A binder for subunit IIA of the PTS lactose/cellobiose transporter from Enterobacterales faces a mixed chemical problem. The site is helical, and its aliphatic side chains lie among glutamates, serines and histidines, so covering the nonpolar surface risks stripping water from polar groups that then need new partners. All structures and outcomes here are computed, and every statement about binding is a prediction from a modelled interface rather than a measurement.

The target sequence is MTTATALDLEEIVLSIIVNAGEARSQSLQALSLAGEGNLVEARARLSAAELALREAHKTQTRLIEDEARGIHHPVSLLMIHAQDHLMNAITINDLVSIQIKKYA

The starting design, a 94-residue minibinder, is SREALRRMSIQELLEYLEYLFRQIPQAQKRGPADSPEVRRLAEAALEVIRVLKEKAARDPDLRRVARVEIADLYAEYGGGNRSLAQQIRRELRQ

Predicted starting complex, target first:
């Protein structure tokens, strides 16, 4: 019970951090490419960032679905830390998306 | 080598991992995203991760901290390689 649940939560947290980081990096690379005039590659990187964000959201959604089934997971500093990474990546992706669309 | 990595402290390994992660985006600017250089850097990073896991394996608190620090370093410095991201997630599950 606790061992399996603890590993699942840690895995979820770490997956969110890694996926958010991927989205952040791809978004920043997209911005750099757009600044160099390479909009084709910039849009490709932005699409890759959106895929990574969807993966992070799927992981977060699993926790929400558990709560709907009556399975409650403790809120931890590690989960808050992962949410910080995710929200930063979302914000950066949104800003870059707006900037790149204006070049279209 | 693996033996050389085992002689390094956890702090030294994390610093080396940061260095390796920083090199991956730079290599991707110089060539294809899946170039031999990128693959070599990714393999080196994964080997460092495995040694970090070995060193932290017997201490649950250290295991948790090391795993978070690995994920943080990737998130901050090492993104842009979907295959590596997936492999890191696999390593951190174990």
């Amino acid at each position: 019970m606790t061992t399996a649940t603890a590993l699942d939560l840690e895995e979820i947290v770490l997956s969110i951090i890694v996926n958010a980081g991927e989205a952040r990096s791809q978004s920043l690379q997209a911005l750099s490419l757009a600044g160099e005039g390479n909009l084709v590659e910039a849009r490709a990187r932005l699409s890759a960032a959106e895929l990574a964000l969807r993966e992070a959201h799927k992981t977060q959604t699993r926790l929400i679905e558990d709560e709907a089934r009556g399975i409650h997971h403790p809120v931890s500093l590690l989960m808050i830390h992962a949410q910080d990474h995710l929200m930063n990546a979302i914000t950066i992706n949104d800003l870059v998306s707006i900037q790149i669309k204006k070049y279209a | 080598s693996r033996e050389a990595l085992r002689r390094m402290s956890i702090q030294e390994l994390l610093e080396y991992l940061e260095y390796l992660f920083r090199q991956i985006p730079q290599a991707q600017k110089r060539g294809p995203a899946d170039s031999p250089e990128v693959r070599r850097l990714a393999e080196a990073a994964l080997e460092v991760i495995r040694v970090l896991k070995e060193k932290a394996a017997r201490d649950p608190d250290l295991r948790r901290v090391a795993r978070v620090e690995i994920a943080d370093l990737y998130a901050e410095y090492g993104g842009g390689n979907r295959s590596l991201a997936q492999q890191i997630r696999r390593e951190l599950r174990q």

It meets the target mainly through its fourth and fifth helices and the loop between them. Each trial mutates the running best, initially this design, and is compared with it.

The first trial, L92R, replaces a binder leucine that rests against target Leu14. It is predicted to be strongly deleterious. No reliable complex emerges, plausibly because a charged side chain is a poor partner for a leucine.

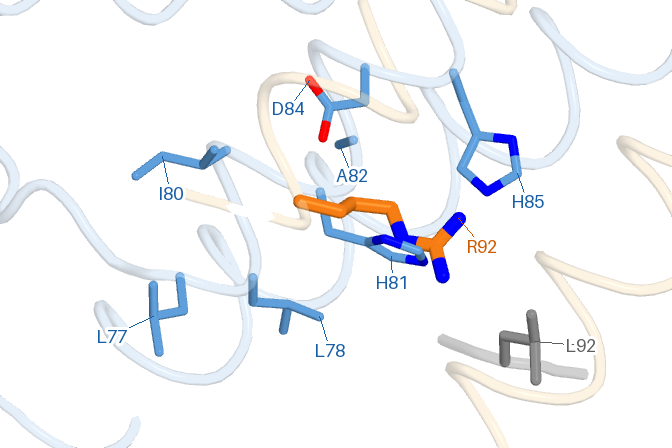
L92R is overlaid on the earlier design's pose near target Leu78, His81 and His85, with the old side chain gray, the new one orange and target residues blue. Each close-up shows one of several predicted models, with close polar atoms joined by dashes; the text counts only contacts that most of the models share.

R93K alters an arginine that packs against target Glu11 and forms a salt bridge with it. The mutation is predicted to be neutral and is not kept. Lysine preserves the packing without the bridge, and binder Ala75 loses contact with target Ile17, so neither interaction appears decisive here.

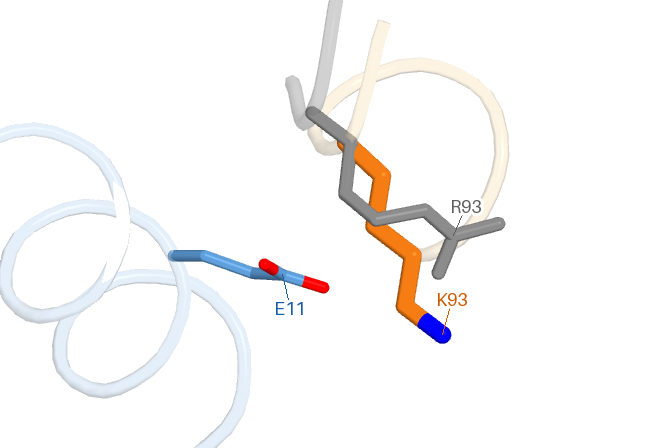
R93K is shown beside target Glu11.

The next trial combines R63K, R64N, A71G and L92I. Both arginines graze target Glu10, the first also Leu7, while the alanine packs on target Ile17 and the leucine on Leu14. Predicted affinity falls sharply. The model cannot place the binder with confidence; a lost methyl group and a reshaped leucine could both loosen the fit, but no mutation is isolated.

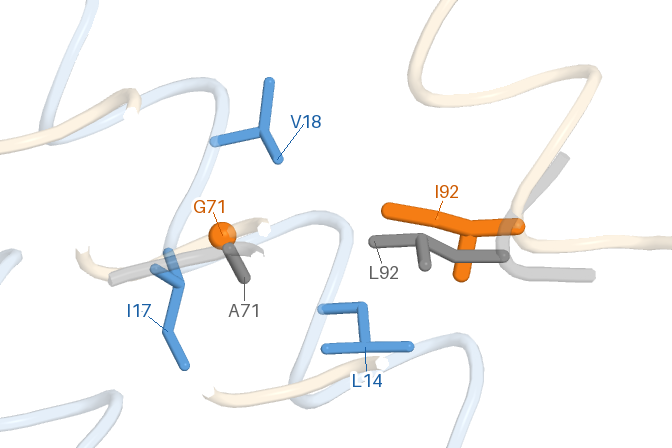
A71G and L92I are shown with target Leu14, Ile17 and Val18.

D72Q changes an aspartate that hydrogen-bonds to target His81 and His85 and packs against the former. The variant is inferior by the score. Glutamine keeps the packing but loses both bonds, and new contacts elsewhere, with target Glu10, Asn19 and Gln29, do not compensate. A short carboxylate probably suits the histidine pair better than a longer, neutral amide.

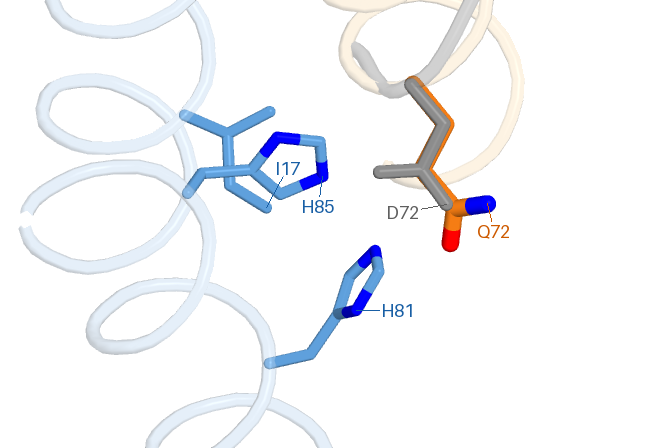
D72Q is shown with target Ile17, His81 and His85.

R67K exchanges an arginine lying against target Leu14 for lysine. Predicted affinity rises, and the variant becomes the running best. Lys67 retains that contact and adds a salt bridge to target Glu10, suggesting that its methylenes can cover the leucine while its amine reaches the acid.

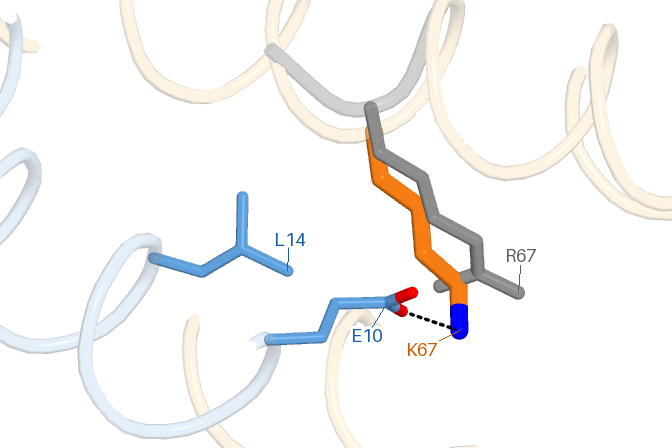
R67K is shown with target Glu10 and Leu14.

R40A and R82P come together. Binder Arg40 has no persistent target contact, whereas the backbone of binder Arg82 hydrogen-bonds to target Glu22. The pair is predicted to be beneficial and is carried forward. Ala40 remains uninvolved, Pro82 only brushes target Glu22 and Gln26, and binder Arg89 loses its bond to target Ser15. These contacts do not explain the gain. Proline may stiffen the start of the fifth helix, though neither mutation is tested alone.

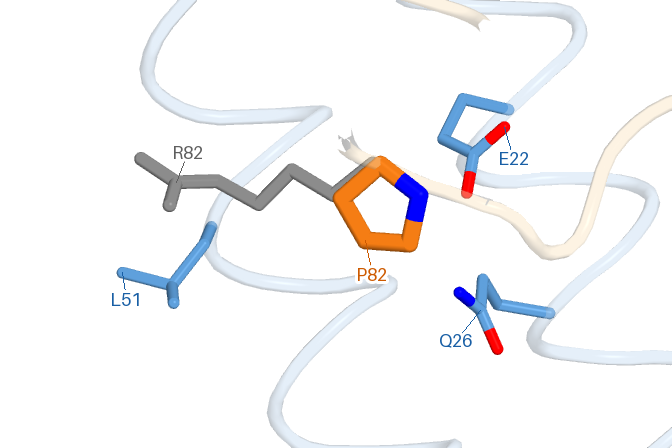
R82P is shown with target Glu22, Gln26 and Leu51.

D72V, A75Q, R89E and L92Y replace the binder's contacts with, respectively, the target's histidine pair, Ile17, Val18 and Asn19, and Leu14. The combination is far inferior by the score and yields no dependable pose. Valine cannot reproduce the aspartate's bonds, and glutamine and tyrosine may crowd their sites, but the blame cannot be divided.

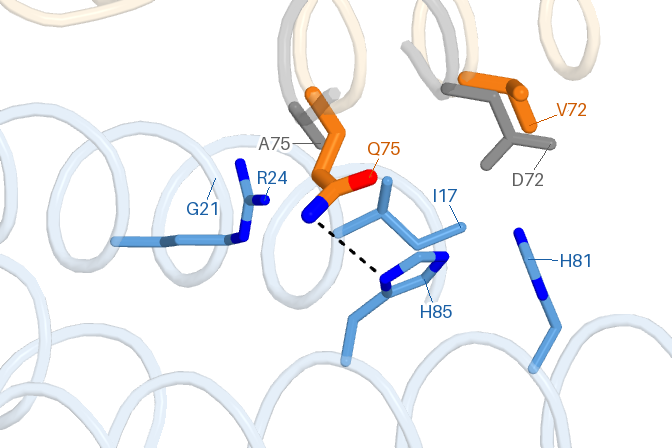
A75Q and D72V are shown with target Ile17, Gly21, Arg24, His81 and His85.

K29Y and R89Y replace a lysine that skims target Ser32 and an arginine that lies on target Val18 and Asn19. Predicted affinity drops steeply. Binder Tyr29 hydrogen-bonds to target Glu36, while Tyr89 bonds to target Glu11 and packs on Glu11, Leu14 and Ser15. Leaving Val18 may be costly, but either tyrosine could be responsible, and added contacts evidently do not guarantee a better prediction.

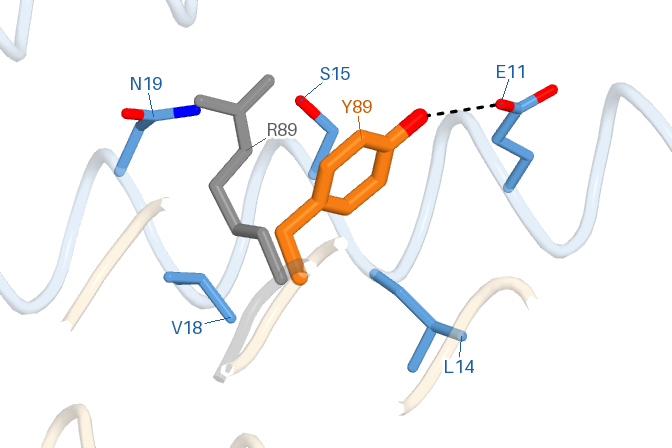
R89Y is shown with target Glu11, Leu14, Ser15, Val18 and Asn19.

R93K is tried on the current running best, where the arginine still packs on and pairs with target Glu11. The score is essentially unchanged, and the arginine stays. Lysine again keeps only the packing, perhaps because the bridge is easily traded for contact with water.

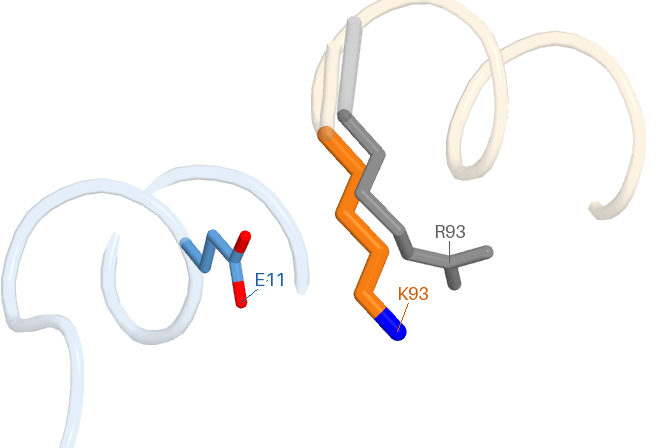
R93K is shown against target Glu11.

The following trial joins D72G, Y74F, G79A and R93K. The aspartate bonds to the target histidines, the tyrosine covers target Val18 and bonds to Glu22, the glycine backbone bonds to target Ser25 and Gln29, and the arginine pairs with target Glu11. The set is predicted to be highly deleterious, and its binding mode is unresolved. Since R93K alone is neutral, suspicion falls on the lost carboxylate, the lost hydroxyl and the less flexible loop.

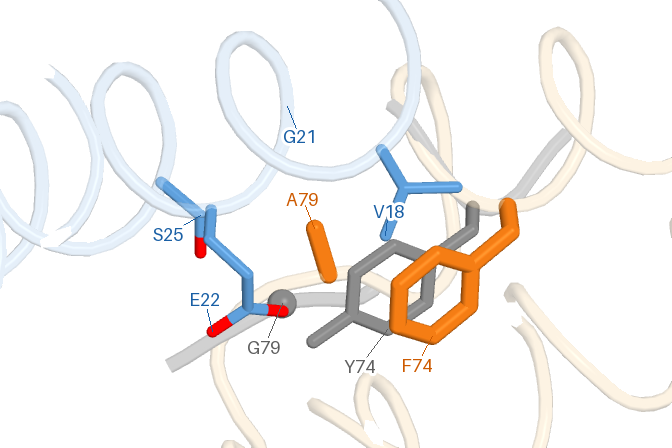
G79A and Y74F are shown with target Val18, Gly21, Glu22 and Ser25.

G78E adds a side chain to a loop glycine whose backbone hydrogen-bonds to target Ser25. Predicted affinity falls substantially. Glu78 keeps that bond and packs on target Leu28, but binder Gly80 loses its backbone bond to target Glu22. The loop may require a conformation that glycine adopts most easily.

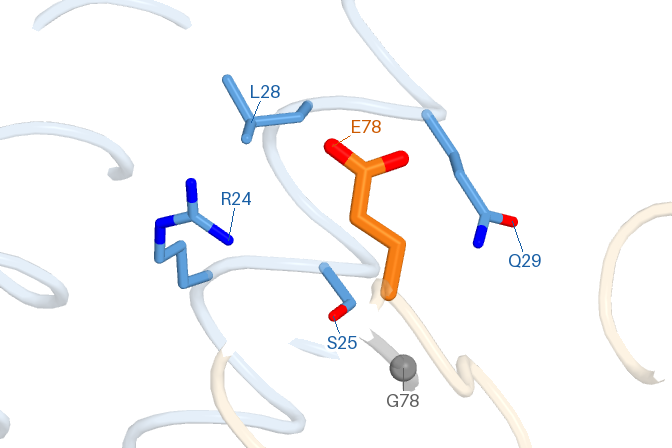
G78E is shown with target Arg24, Ser25, Leu28 and Gln29.

Q28T shortens a second-helix glutamine that hydrogen-bonds to target Gln29. It is predicted to be neutral and is set aside. Threonine merely grazes target Arg45, so the original bond seems dispensable.

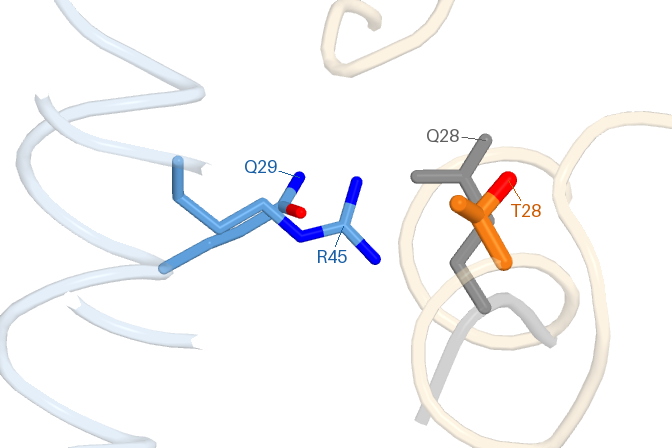
Q28T is shown with target Gln29 and Arg45.

V68T alters a valine packed against target Leu78. The mutation is predicted to be deleterious. Threonine has nearly the same shape and makes the same contact, so the likely cost is a hydroxyl desolvated against a nonpolar neighbour.

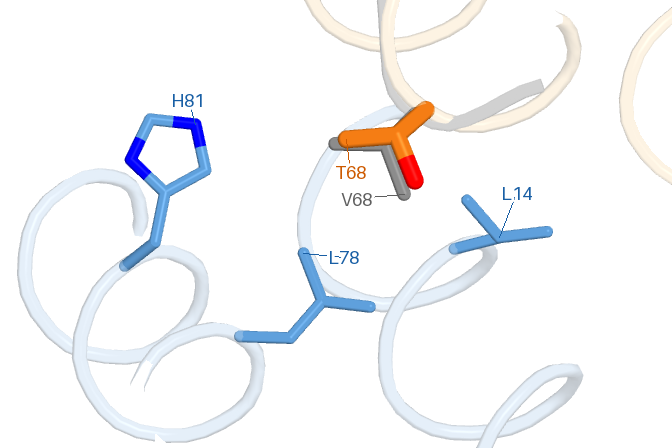
V68T is shown with target Leu14, Leu78 and His81.

A75N enlarges an alanine that sits on target Ile17. The variant is markedly inferior by the score. Asparagine hydrogen-bonds to the target's Ile17 backbone and His85, and packs on Gly21 and His85. Those bonds probably cannot repay the cost of fitting an amide into a space suited to a methyl group.

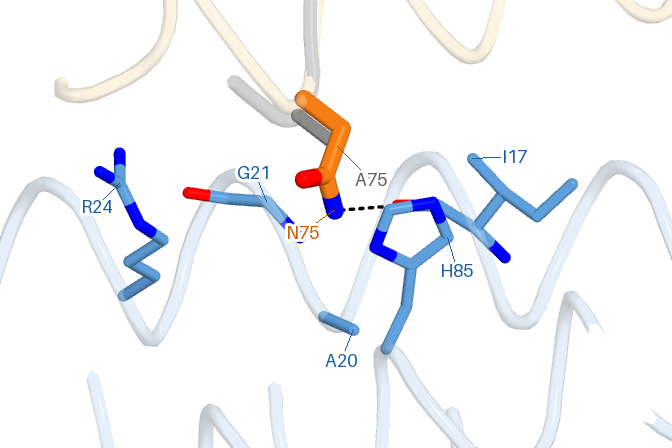
A75N is shown with target Ile17, Ala20, Gly21, Arg24 and His85.

E15D, P25K, Q28T and R89I are introduced together. The glutamate has no lasting target contact, the proline brushes target Gln29, the glutamine bonds to it, and the arginine rests on target Val18 and Asn19. Predicted affinity rises, and all four enter the running best. Asp15 stays uninvolved, Lys25 lightly touches target Ser25 and Gln29, Thr28 makes a backbone hydrogen bond with target Arg45, and Ile89 packs on target Ser15 and Val18. Binder Pro82 now packs on target Glu22, and binder Gln86 bonds to target Asn19. A compact aliphatic partner for Val18 is a reasonable explanation, but R89I is not isolated.

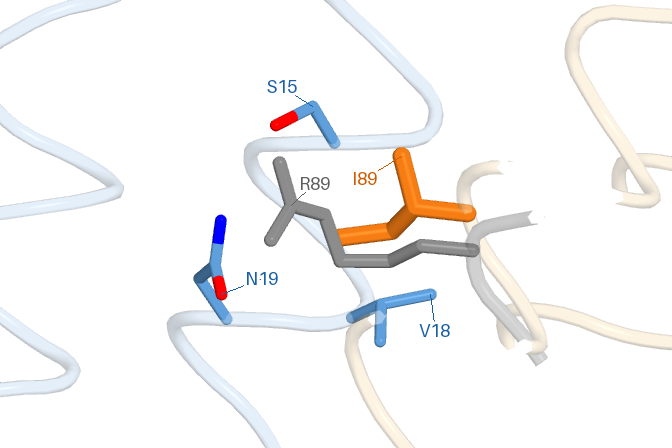
R89I is shown with target Ser15, Val18 and Asn19.

R64Y, A71E, D72L and Y74R affect, in order, a salt bridge to target Glu10, packing on Ile17, the bonds to both histidines, and the contacts with Val18 and Glu22. Predicted affinity falls heavily, and no trustworthy pose is found. Charges beside nonpolar residues and a leucine beside the histidines would both be mismatched, though their effects are inseparable.

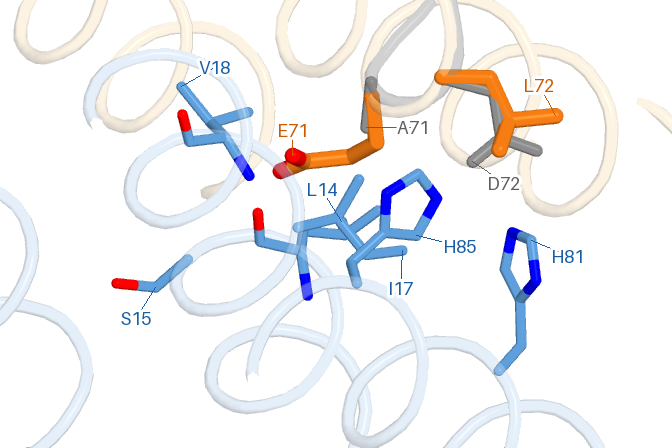
D72L and A71E are overlaid on the earlier design's pose near target Leu14, Ile17, Val18, His81 and His85.

E43D accompanies R93K, changing a glutamate with no stable target contact along with the arginine paired to target Glu11. The result is level by the score, and neither is retained. Asp43 gains no contact, and Lys93 again packs without the apparently optional bridge.

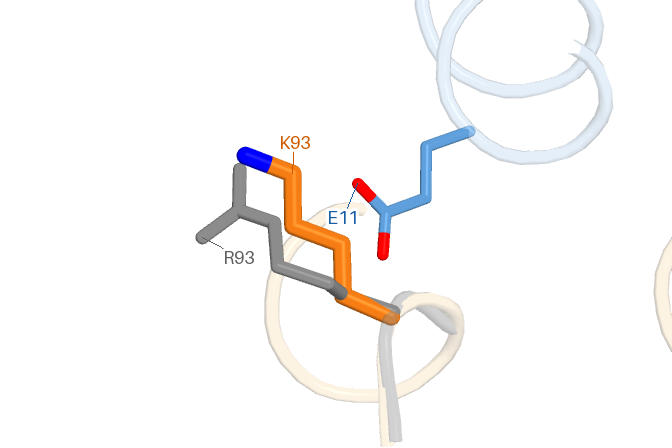
R93K is shown next to target Glu11.

G31Q and E76D change a loop glycine with no sustained target contact and a glutamate that just reaches target Arg24. The pair is predicted to be neutral and is not adopted. Gln31 remains disengaged and Asp76 only grazes target Arg24 and His85, so probably little is gained or lost.

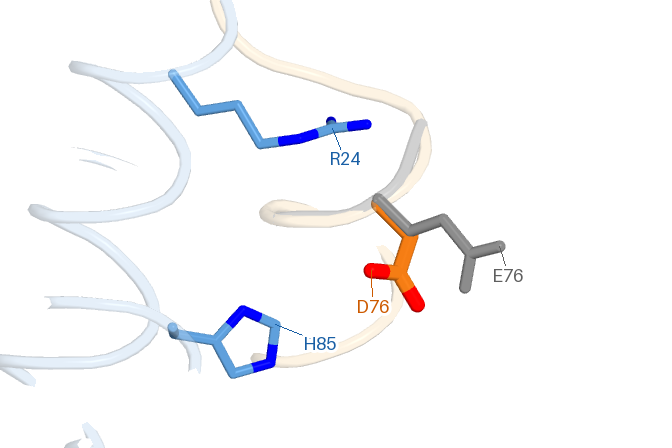
E76D is shown with target Arg24 and His85.

The overall best carries E15D, P25K, Q28T, R40A, R67K, R82P and R89I. It is far superior to the start by the score, and its interface is modelled with confidence.

Its sequence is SREALRRMSIQELLDYLEYLFRQIKQATKRGPADSPEVRALAEAALEVIRVLKEKAARDPDLRRVAKVEIADLYAEYGGGNPSLAQQIIRELRQ

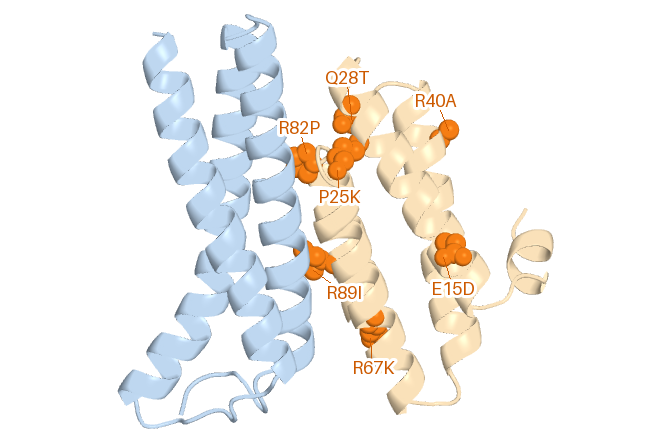
The final complex is shown with the target pale blue, the binder pale orange and the side chains that differ from the start as orange spheres.

The predictions favor a binder that covers the target's aliphatic residues with closely fitting nonpolar groups: Leu92 on target Leu14, Val68 on target Leu78, and Ala71 and Ala75 on target Ile17. Binder Tyr74 and Ile89 cover target Val18, although the evidence for these two and Ala71 comes only from combined mutations. Among polar contacts, the predictions favor Asp72 for target His81 and His85, Lys67 for target Glu10, and a loop that keeps Gly78 and offers backbone bonds to target Ser25 and Glu22. Binder position 93 accepts arginine or lysine. They disfavor charge at binder position 92, a hydroxyl at 68, an amide at 72 or 75 and glutamate at 78, even where the substitution brings new contacts.